# Fitting an antibody Fv to a DUF4242 domain

A phenylalanine on one of the target's helices was the landmark of this site, which extended across a second helix and several loops. The target was a DUF4242 domain-containing protein from unclassified Actinomycetota, possibly just one domain of it.

Target sequence: MPYFIDTHDQARGTYPTGIDVPGLAAFLPGFLEACAAEGVAVQTGYVNLEAGKITCITTGPDAEAVRRAHLAVGYVPDPEITQVSTISPADLFFPTPSA

Starting Fv: VH: DVQLQESGPSLVKPSQTLSLTCSVTGDSIDYQLWSWIRKFPGNRLEYMGYVYDPDTTNYNPSLKSRISITRDTSKNQYYLDLNSVTTEDTATYYCANNQLEYWGQGTLVTVSA VL: DIVLTQSPATLSVTPGNSVSLSCRASQSVHKFLHWYQQKSHESPRLLIKFASLLESGIPSRFSGSGSGTDFTLSINSVETEDFGMYFCQQYKRNGLTFGGGTKLEIK

Computed backbone of the complex, before any changes:
């Protein structure tokens, strides 16, 4: 299942104005239901509420499924939902010899 | 500060197309959802739909295929077209952002012979 | 479509008294329920978002509660500027709908 990253930014209107931790907690159950309907699962989120930014990591069939989940709850999607993978410093620092 | 302003005719004949423009200032319309709402006589509000980009719109099913919402990012405007109007389409029409935090002043459109 | 039923249709109150307005959804909307005020000849004004979050600039005498299908807007110590129409609104599954409204008027 592919991984996707998307960012919600208050300055761009992709993050509800004035939302705090209670507001995010109020938003999340309905959003998770919309995600599940699209085959999308929220893996984790990185939050800076002072800066008005949330970055989400999801899995799903494609970026359009992630976009549709946002639109289903009337939420402005990130215009660039990016498929991602992880690279750790260990992978780069200790390369394994090819056989 | 985001400001929205509706413009268009105040009188439309039955069977014609009602066409309205929303001019947005204070922010780009790109990468946001933009909505049309109408208020009938008797204070009933009806959400008509939104546009996000040319391939992403959402329309109230009750308006079926009569409605089209489009945008022009170069003019920072978005538009409502409602086809085949009847007197039942007489209402005050509002443009608004998706979160319905910012609304235009509203424009009364009367459909009459 | 999710139907929002507001009650009462009209509520008469003497300024200084407190009131509660009801909104019921035909199916769960979780906390995706918002409240608007509309005075005569004005555009709707957002009061409460996500059932209970007060919009910036709205007096603290307004509050909201509820989740799922049953929601309440409360106004403590109603002031003369508070009379007008009040609408609940939901957006879920690409369907934005409004309730039929409650008219708050001076007794």

All structures and outcomes here were computed, and no affinity measurement backed them. Binder residues carry VH or VL and are numbered sequentially along each chain, without an antibody numbering scheme. Residues without a chain label belong to the target.

Initially, VL covered the helix bearing Phe27 and the turn at Ala72 to Gly74, while VH lay against Leu71, Val76, Pro77 and Pro79. Each variant was built on, and compared with, the best design so far, called the incumbent.

## 1. CDR-L1 and CDR-L2

VL p.Lys31Met/p.Phe50Val was predicted to bind far worse than the starting design. VL Lys31 had rested on Ala26 and VL Phe50 on Phe27, but the variant could not be placed reliably. Valine may have been too short to replace the ring against Phe27, although the methionine could also have contributed.

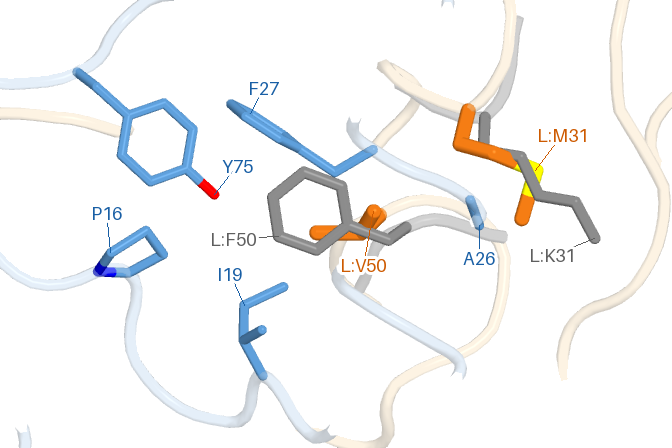
VL p.Lys31Met/p.Phe50Val near Ala26 and Phe27, with old side chains gray, new ones orange and target residues blue. Only one of the repeated predictions is pictured each time, with dashes for its possible hydrogen bonds; the discussion ignores those that don't recur across predictions.

## 2. CDR-H1 and CDR-L2

With VH p.Leu33Ile and VL p.Leu53Asn, predicted affinity was far lower. VH Leu33 had contacted Leu71 and Val76, and VL Leu53 had covered Gly23. No trustworthy complex emerged. Isoleucine kept the hydrophobic character, so the polar asparagine was the likelier suspect.

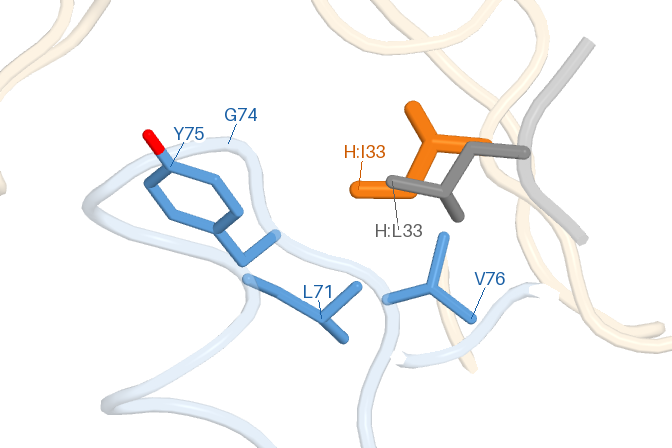
VH p.Leu33Ile beside Leu71 and Val76.

## 3. CDR-L3

VL p.Tyr91Ser/p.Asn94Met performed about like the incumbent in silico and was not kept. Serine gave up most of the tyrosine's packing against Val73 and Gly74. VL Met94 covered those residues instead, perhaps compensating, and retained the main-chain hydrogen bond to Ala72. VH Asp53 and VH Thr56 also gained polar contacts with Arg67.

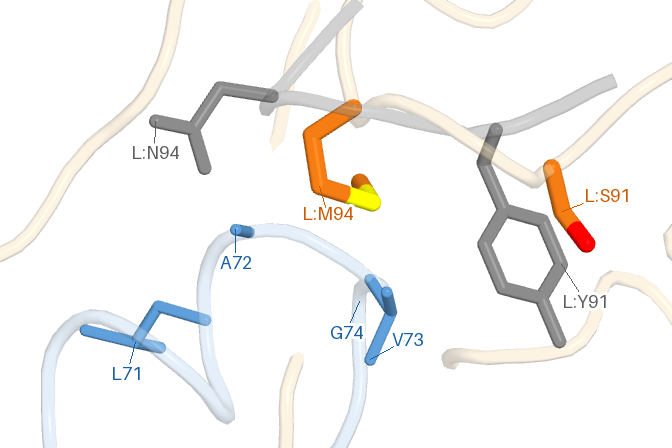
VL p.Tyr91Ser/p.Asn94Met near Ala72, Val73 and Gly74.

## 4. CDR-H2 and CDR-L3

VH p.Tyr52Phe/p.Thr56Ala with VL p.Asn94Trp was a poorer predicted binder. VH Tyr52 had lain on Pro77, VH Thr56 had grazed Leu71, and VL Asn94 had bonded to Ala72 through its backbone. With the new pose uncertain, the loss of two hydroxyls could not be separated from the added bulk of tryptophan.

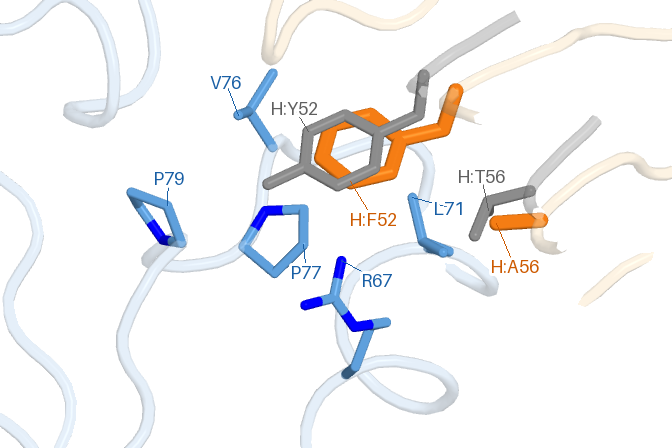
VH p.Tyr52Phe/p.Thr56Ala near Leu71 and Pro77.

## 5. CDR-H2 and CDR-L3

VH p.Tyr50Asn/p.Tyr52Asp with VL p.Arg93Asn underperformed badly in silico. The tyrosines had covered Leu71 and Pro77, while VL Arg93 had made a main-chain bond to Ala72. No dependable pose remained. Small polar groups plausibly made poor substitutes for two rings on a nonpolar surface.

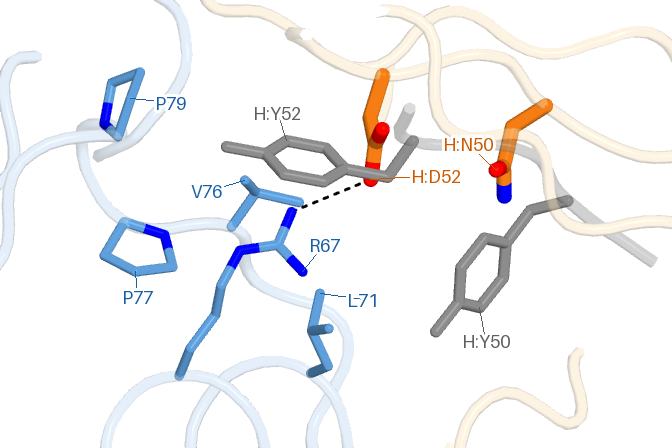
VH p.Tyr50Asn/p.Tyr52Asp near Leu71 and Pro77.

## 6. CDR-H2 and CDR-L2

VH p.Tyr50Val with VL p.Phe50Trp was predicted to bind much worse. The original rings had met Leu71 and Phe27 respectively, and the variant had no convincing placement. Valine may have left a gap, or tryptophan may have crowded the helix.

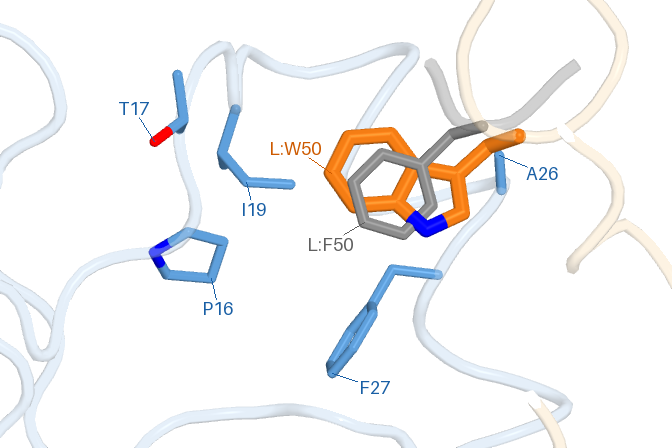
VL p.Phe50Trp beside Ala26 and Phe27.

## 7. CDR-H3 and CDR-L1

For VH p.Glu101Asp with VL p.Phe32Met, predicted affinity was higher, and the variant became the incumbent. Either acid at VH 101 only brushed Thr17. VL Met32 held Phe27 but relinquished the ring's contacts with Gly30 and Val73.

VL Phe50 gained Ala26, VL Leu53 moved from Gly23 to Pro22, and VL Lys49 lost its bond to the Thr17 backbone. Flexible methionine perhaps let VL settle differently, but neither replacement was tested alone.

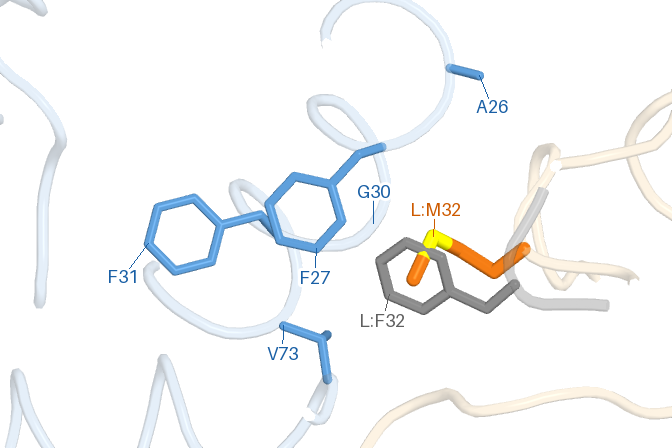
VL p.Phe32Met near Phe27, Gly30 and Val73.

## 8. CDR-H2 and CDR-L2

VH p.Tyr52Asp with VL p.Phe50Trp was a far poorer predicted binder than the new incumbent. VH Tyr52 had both covered Pro77 and hydrogen-bonded to its backbone, and VL Phe50 had spanned Ala26 and Phe27. The pose was again unreliable. Both replacements had appeared in earlier large losses, always with other changes.

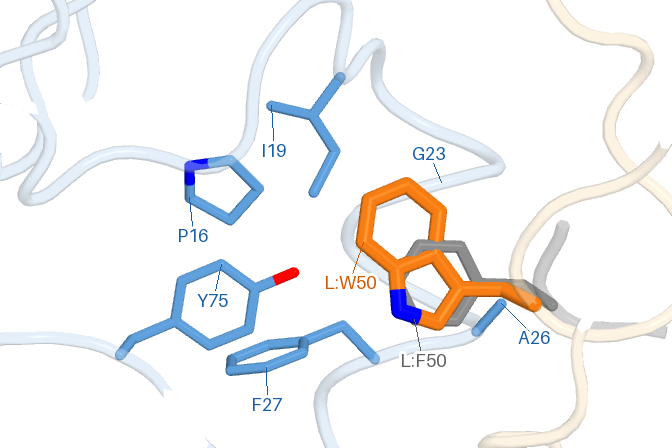
VL p.Phe50Trp near Gly23, Ala26 and Phe27.

## 9. CDR-H3 and CDR-L3

VH p.Asp101Pro with VL p.Tyr91Asp left predicted affinity essentially unchanged, and the incumbent stayed. Proline lost a marginal contact with Thr17, and VL Asp91 merely skimmed Ala72 and Val73. VH Asn98 lost its bond to Gly74, while VL Met32 gained Gly30. As in variant 3, the ring at VL 91 appeared dispensable.

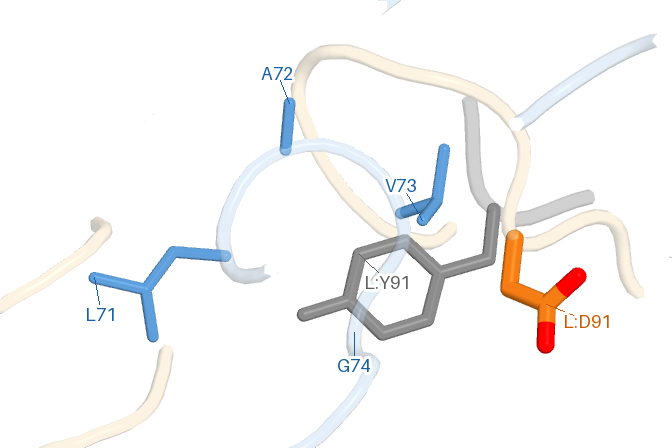
VL p.Tyr91Asp beside Ala72, Val73 and Gly74.

## 10. CDR-H3 and CDR-L1

VH p.Gln99Arg with VL p.Met32Thr was predicted to bind worse. Arginine lay against Pro16 and Thr17, where glutamine had scarcely reached Thr17. VL Thr32, however, made no stable target contact. Since phenylalanine and methionine had both reached Phe27, threonine was probably too short.

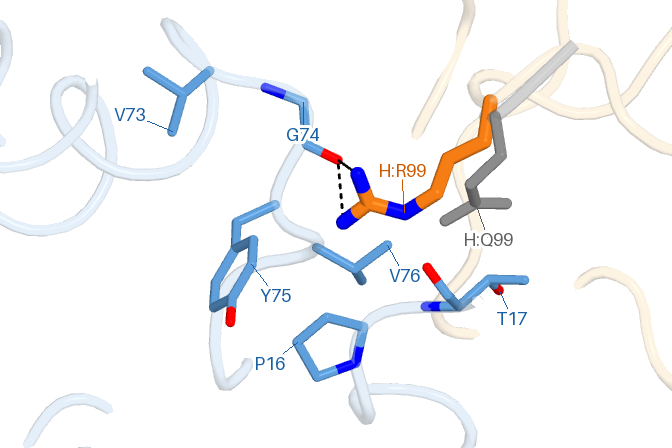
VH p.Gln99Arg near Pro16 and Thr17.

## 11. CDR-H2 and CDR-L1

VH p.Tyr50Trp with VL p.Lys31Tyr roughly matched the incumbent in silico and was set aside. Tryptophan turned a glancing contact with Leu71 into real packing, and VL Tyr31 rested on Ala26 as lysine had. Both positions seemed to accommodate a larger side chain without clear benefit.

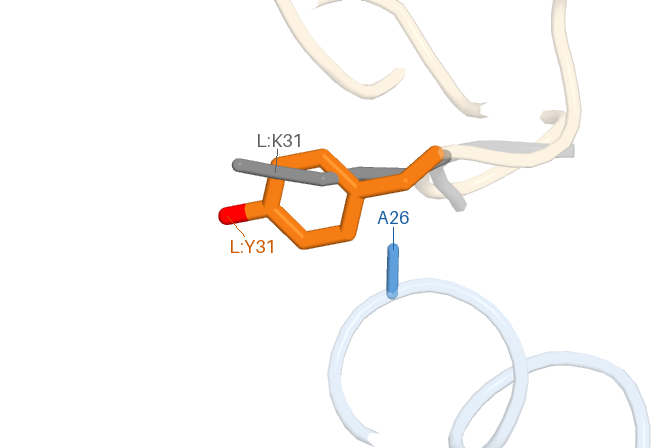
VL p.Lys31Tyr beside Ala26.

## 12. CDR-H1 and CDR-H3

VH p.Leu33Ile/p.Asn98Val outperformed the incumbent in silico and replaced it. Isoleucine preserved the contacts with Leu71, Gly74 and Val76. VH Val98 exchanged a hydrogen bond to the Gly74 backbone for packing against that glycine, whose lack of a side chain allows close approach. VL Tyr91 gained a bond to the Leu71 backbone.

Isoleucine's presence here strengthened the suspicion that VL Asn53 had harmed variant 2, though the background differed.

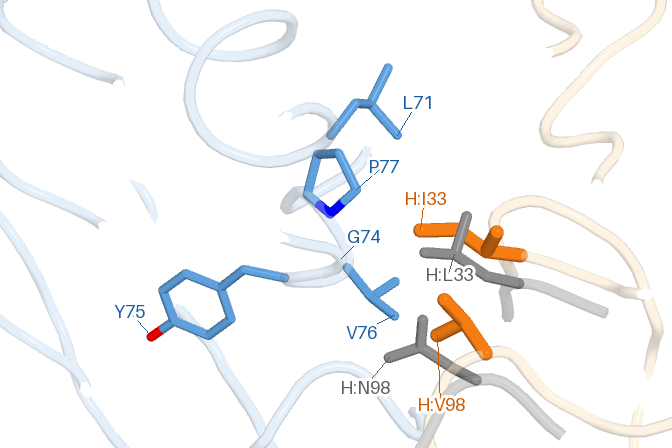
VH p.Leu33Ile/p.Asn98Val near Leu71, Gly74 and Val76.

## 13. CDR-H2

Predicted affinity was lower with VH p.Tyr50Glu/p.Thr56Arg. Glutamate, like the tyrosine, hardly touched Leu71. Whereas threonine had only grazed Leu71, VH Arg56 formed a salt bridge with Glu64 but also pressed against the like-charged Arg67. Repulsion may have outweighed the new ion pair, and VL Asn94 lost its hold on Ala72.

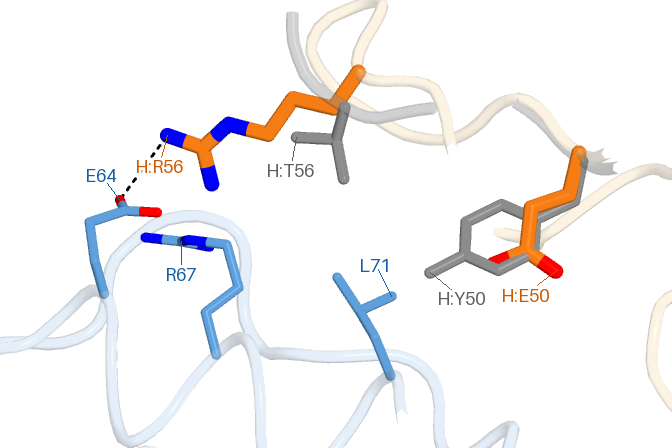
VH p.Tyr50Glu/p.Thr56Arg near Glu64, Arg67 and Leu71, with the old binder laid onto the new pose.

## 14. CDR-H1 and CDR-L3

VH p.Gln32Gly with VL p.Lys92Ser was a better predicted binder and was carried forward. Glycine surrendered a hydrogen bond to the Arg12 backbone and packing on Gly13, only brushing Val76. Serine gave up a salt bridge with Glu33 for faint contacts with Ala72 and Val73.

VH Tyr52 regained its bond to the Pro77 backbone, while VL Arg93 lost its bond to Ala72. These contacts did not readily explain the gain.

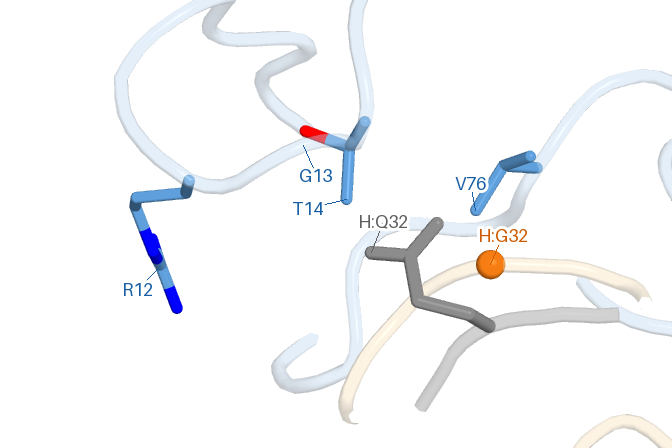
VH p.Gln32Gly near Arg12, Gly13 and Val76.

## 15. CDR-H1 and CDR-H2

VH p.Gly32Pro/p.Ile33Tyr/p.Thr56Ala was predicted to bind far worse. Proline reached Thr14 and Pro79, and alanine lost a slight contact with Leu71. VH Tyr33 kept Val76 and bonded to Arg67 and the Pro77 backbone, but abandoned Leu71 and Gly74.

The pose shifted, and VH Tyr52 lost its own bond to Pro77. A bulky ring beside a rigid proline may have displaced the loop, at a cost the new contacts did not repay.

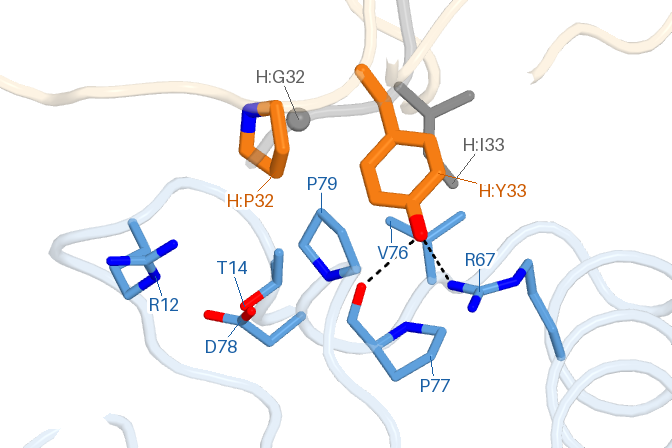
VH p.Gly32Pro/p.Ile33Tyr near Thr14, Arg67, Pro77 and Pro79, with the old binder laid onto the new pose.

## 16. CDR-L3

With VL p.Tyr91Phe/p.Arg93Lys/p.Gly95Arg, predicted affinity was higher, and this became the incumbent. Phenylalanine kept the packing across Ala72 to Gly74 without the hydroxyl's bond to Leu71. VL Lys93 lacked the arginine's salt bridge with Glu33 but restored the main-chain bond to Ala72. Neither residue at VL 95 engaged the target steadily. The restored bond may have helped, but credit could not be divided.

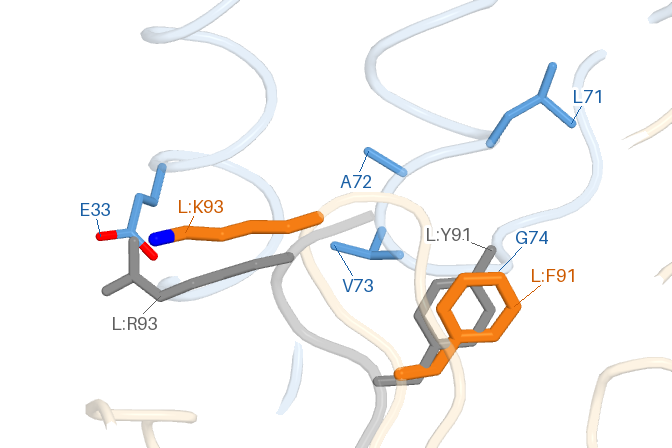
VL p.Tyr91Phe/p.Arg93Lys near Glu33, Ala72, Val73 and Gly74.

## 17. CDR-H2 and CDR-L2

VH p.Asp55Glu with VL p.Ser52Ala was predicted to bind about equally well and was not adopted. Neither position made a lasting target contact before or after, consistent with conservative replacements outside the interface.

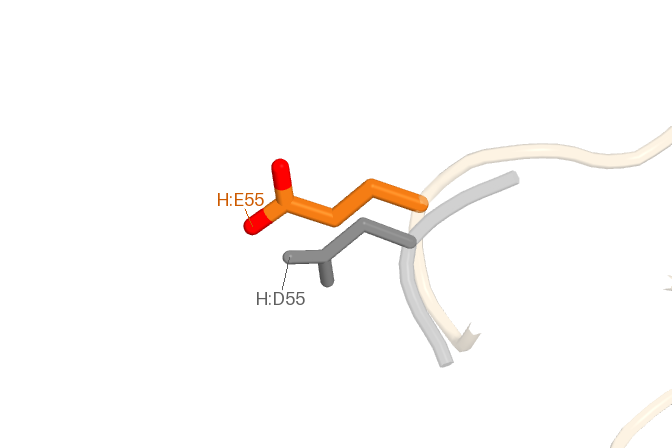
VH p.Asp55Glu, with no target residue close enough to be drawn.

## 18. CDR-H2 and CDR-L3

VH p.Tyr52Ile with VL p.Asn94Glu underperformed in silico. Isoleucine contacted Leu71 and Pro77 but lost the tyrosine's packing on Arg67 and its bond to the Pro77 backbone. VH Tyr50 also left Leu71. VL Glu94 preserved the contacts with Ala72, making the missing tyrosine the likelier cause.

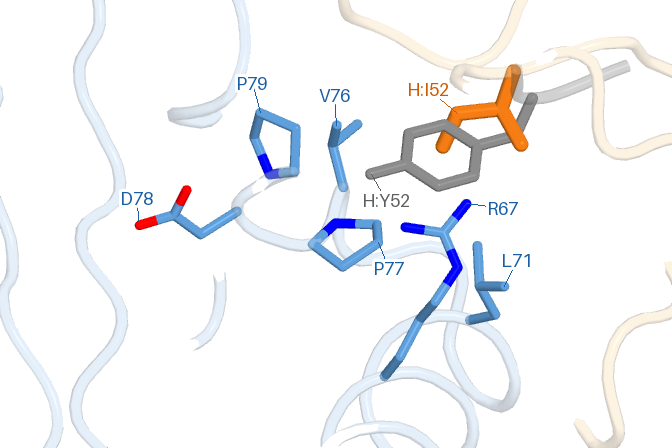
VH p.Tyr52Ile near Arg67, Leu71 and Pro77.

## The final design and the target's preferences

Variant 16 was the best overall, a far better predicted binder than the start, with a confidently modelled interface. It carried VH p.Gln32Gly/p.Leu33Ile/p.Asn98Val/p.Glu101Asp and VL p.Phe32Met/p.Tyr91Phe/p.Lys92Ser/p.Arg93Lys/p.Gly95Arg.

Final Fv: VH: DVQLQESGPSLVKPSQTLSLTCSVTGDSIDYGIWSWIRKFPGNRLEYMGYVYDPDTTNYNPSLKSRISITRDTSKNQYYLDLNSVTTEDTATYYCANVQLDYWGQGTLVTVSA VL: DIVLTQSPATLSVTPGNSVSLSCRASQSVHKMLHWYQQKSHESPRLLIKFASLLESGIPSRFSGSGSGTDFTLSINSVETEDFGMYFCQQFSKNRLTFGGGTKLEIK

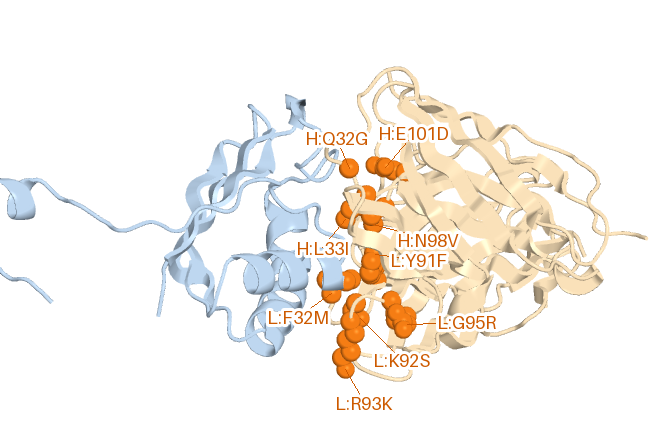
The final complex, with the target pale blue, the binder pale orange and side chains that differ from the start as orange spheres.

Because replacements always came in groups, these preferences were inferred. Around Phe27, the predictions favored phenylalanine at VL 50 and a long hydrophobic side chain, notably methionine, at VL 32, with VL Leu53 nearby. Against Leu71, Gly74 and Val76, they favored aliphatic VH Ile33 and VH Val98, plus an aromatic at VH 50. Tyrosine at VH 52 supplied both a ring and a hydrogen bond for Pro77, and every variant replacing it fared worse.

Ala72 was held through the main chain of VL 93 and VL 94, beside VL Phe91, a tolerant position. Arg67 was met by VH Asp53 and VH Thr56, whereas salt bridges to Glu33 appeared expendable.

The predictions argued against shrinking or enlarging VL Phe50, short polar residues at VL 32 or VL 53, a bulky ring at VH 33 next to proline, and a positive charge beside Arg67.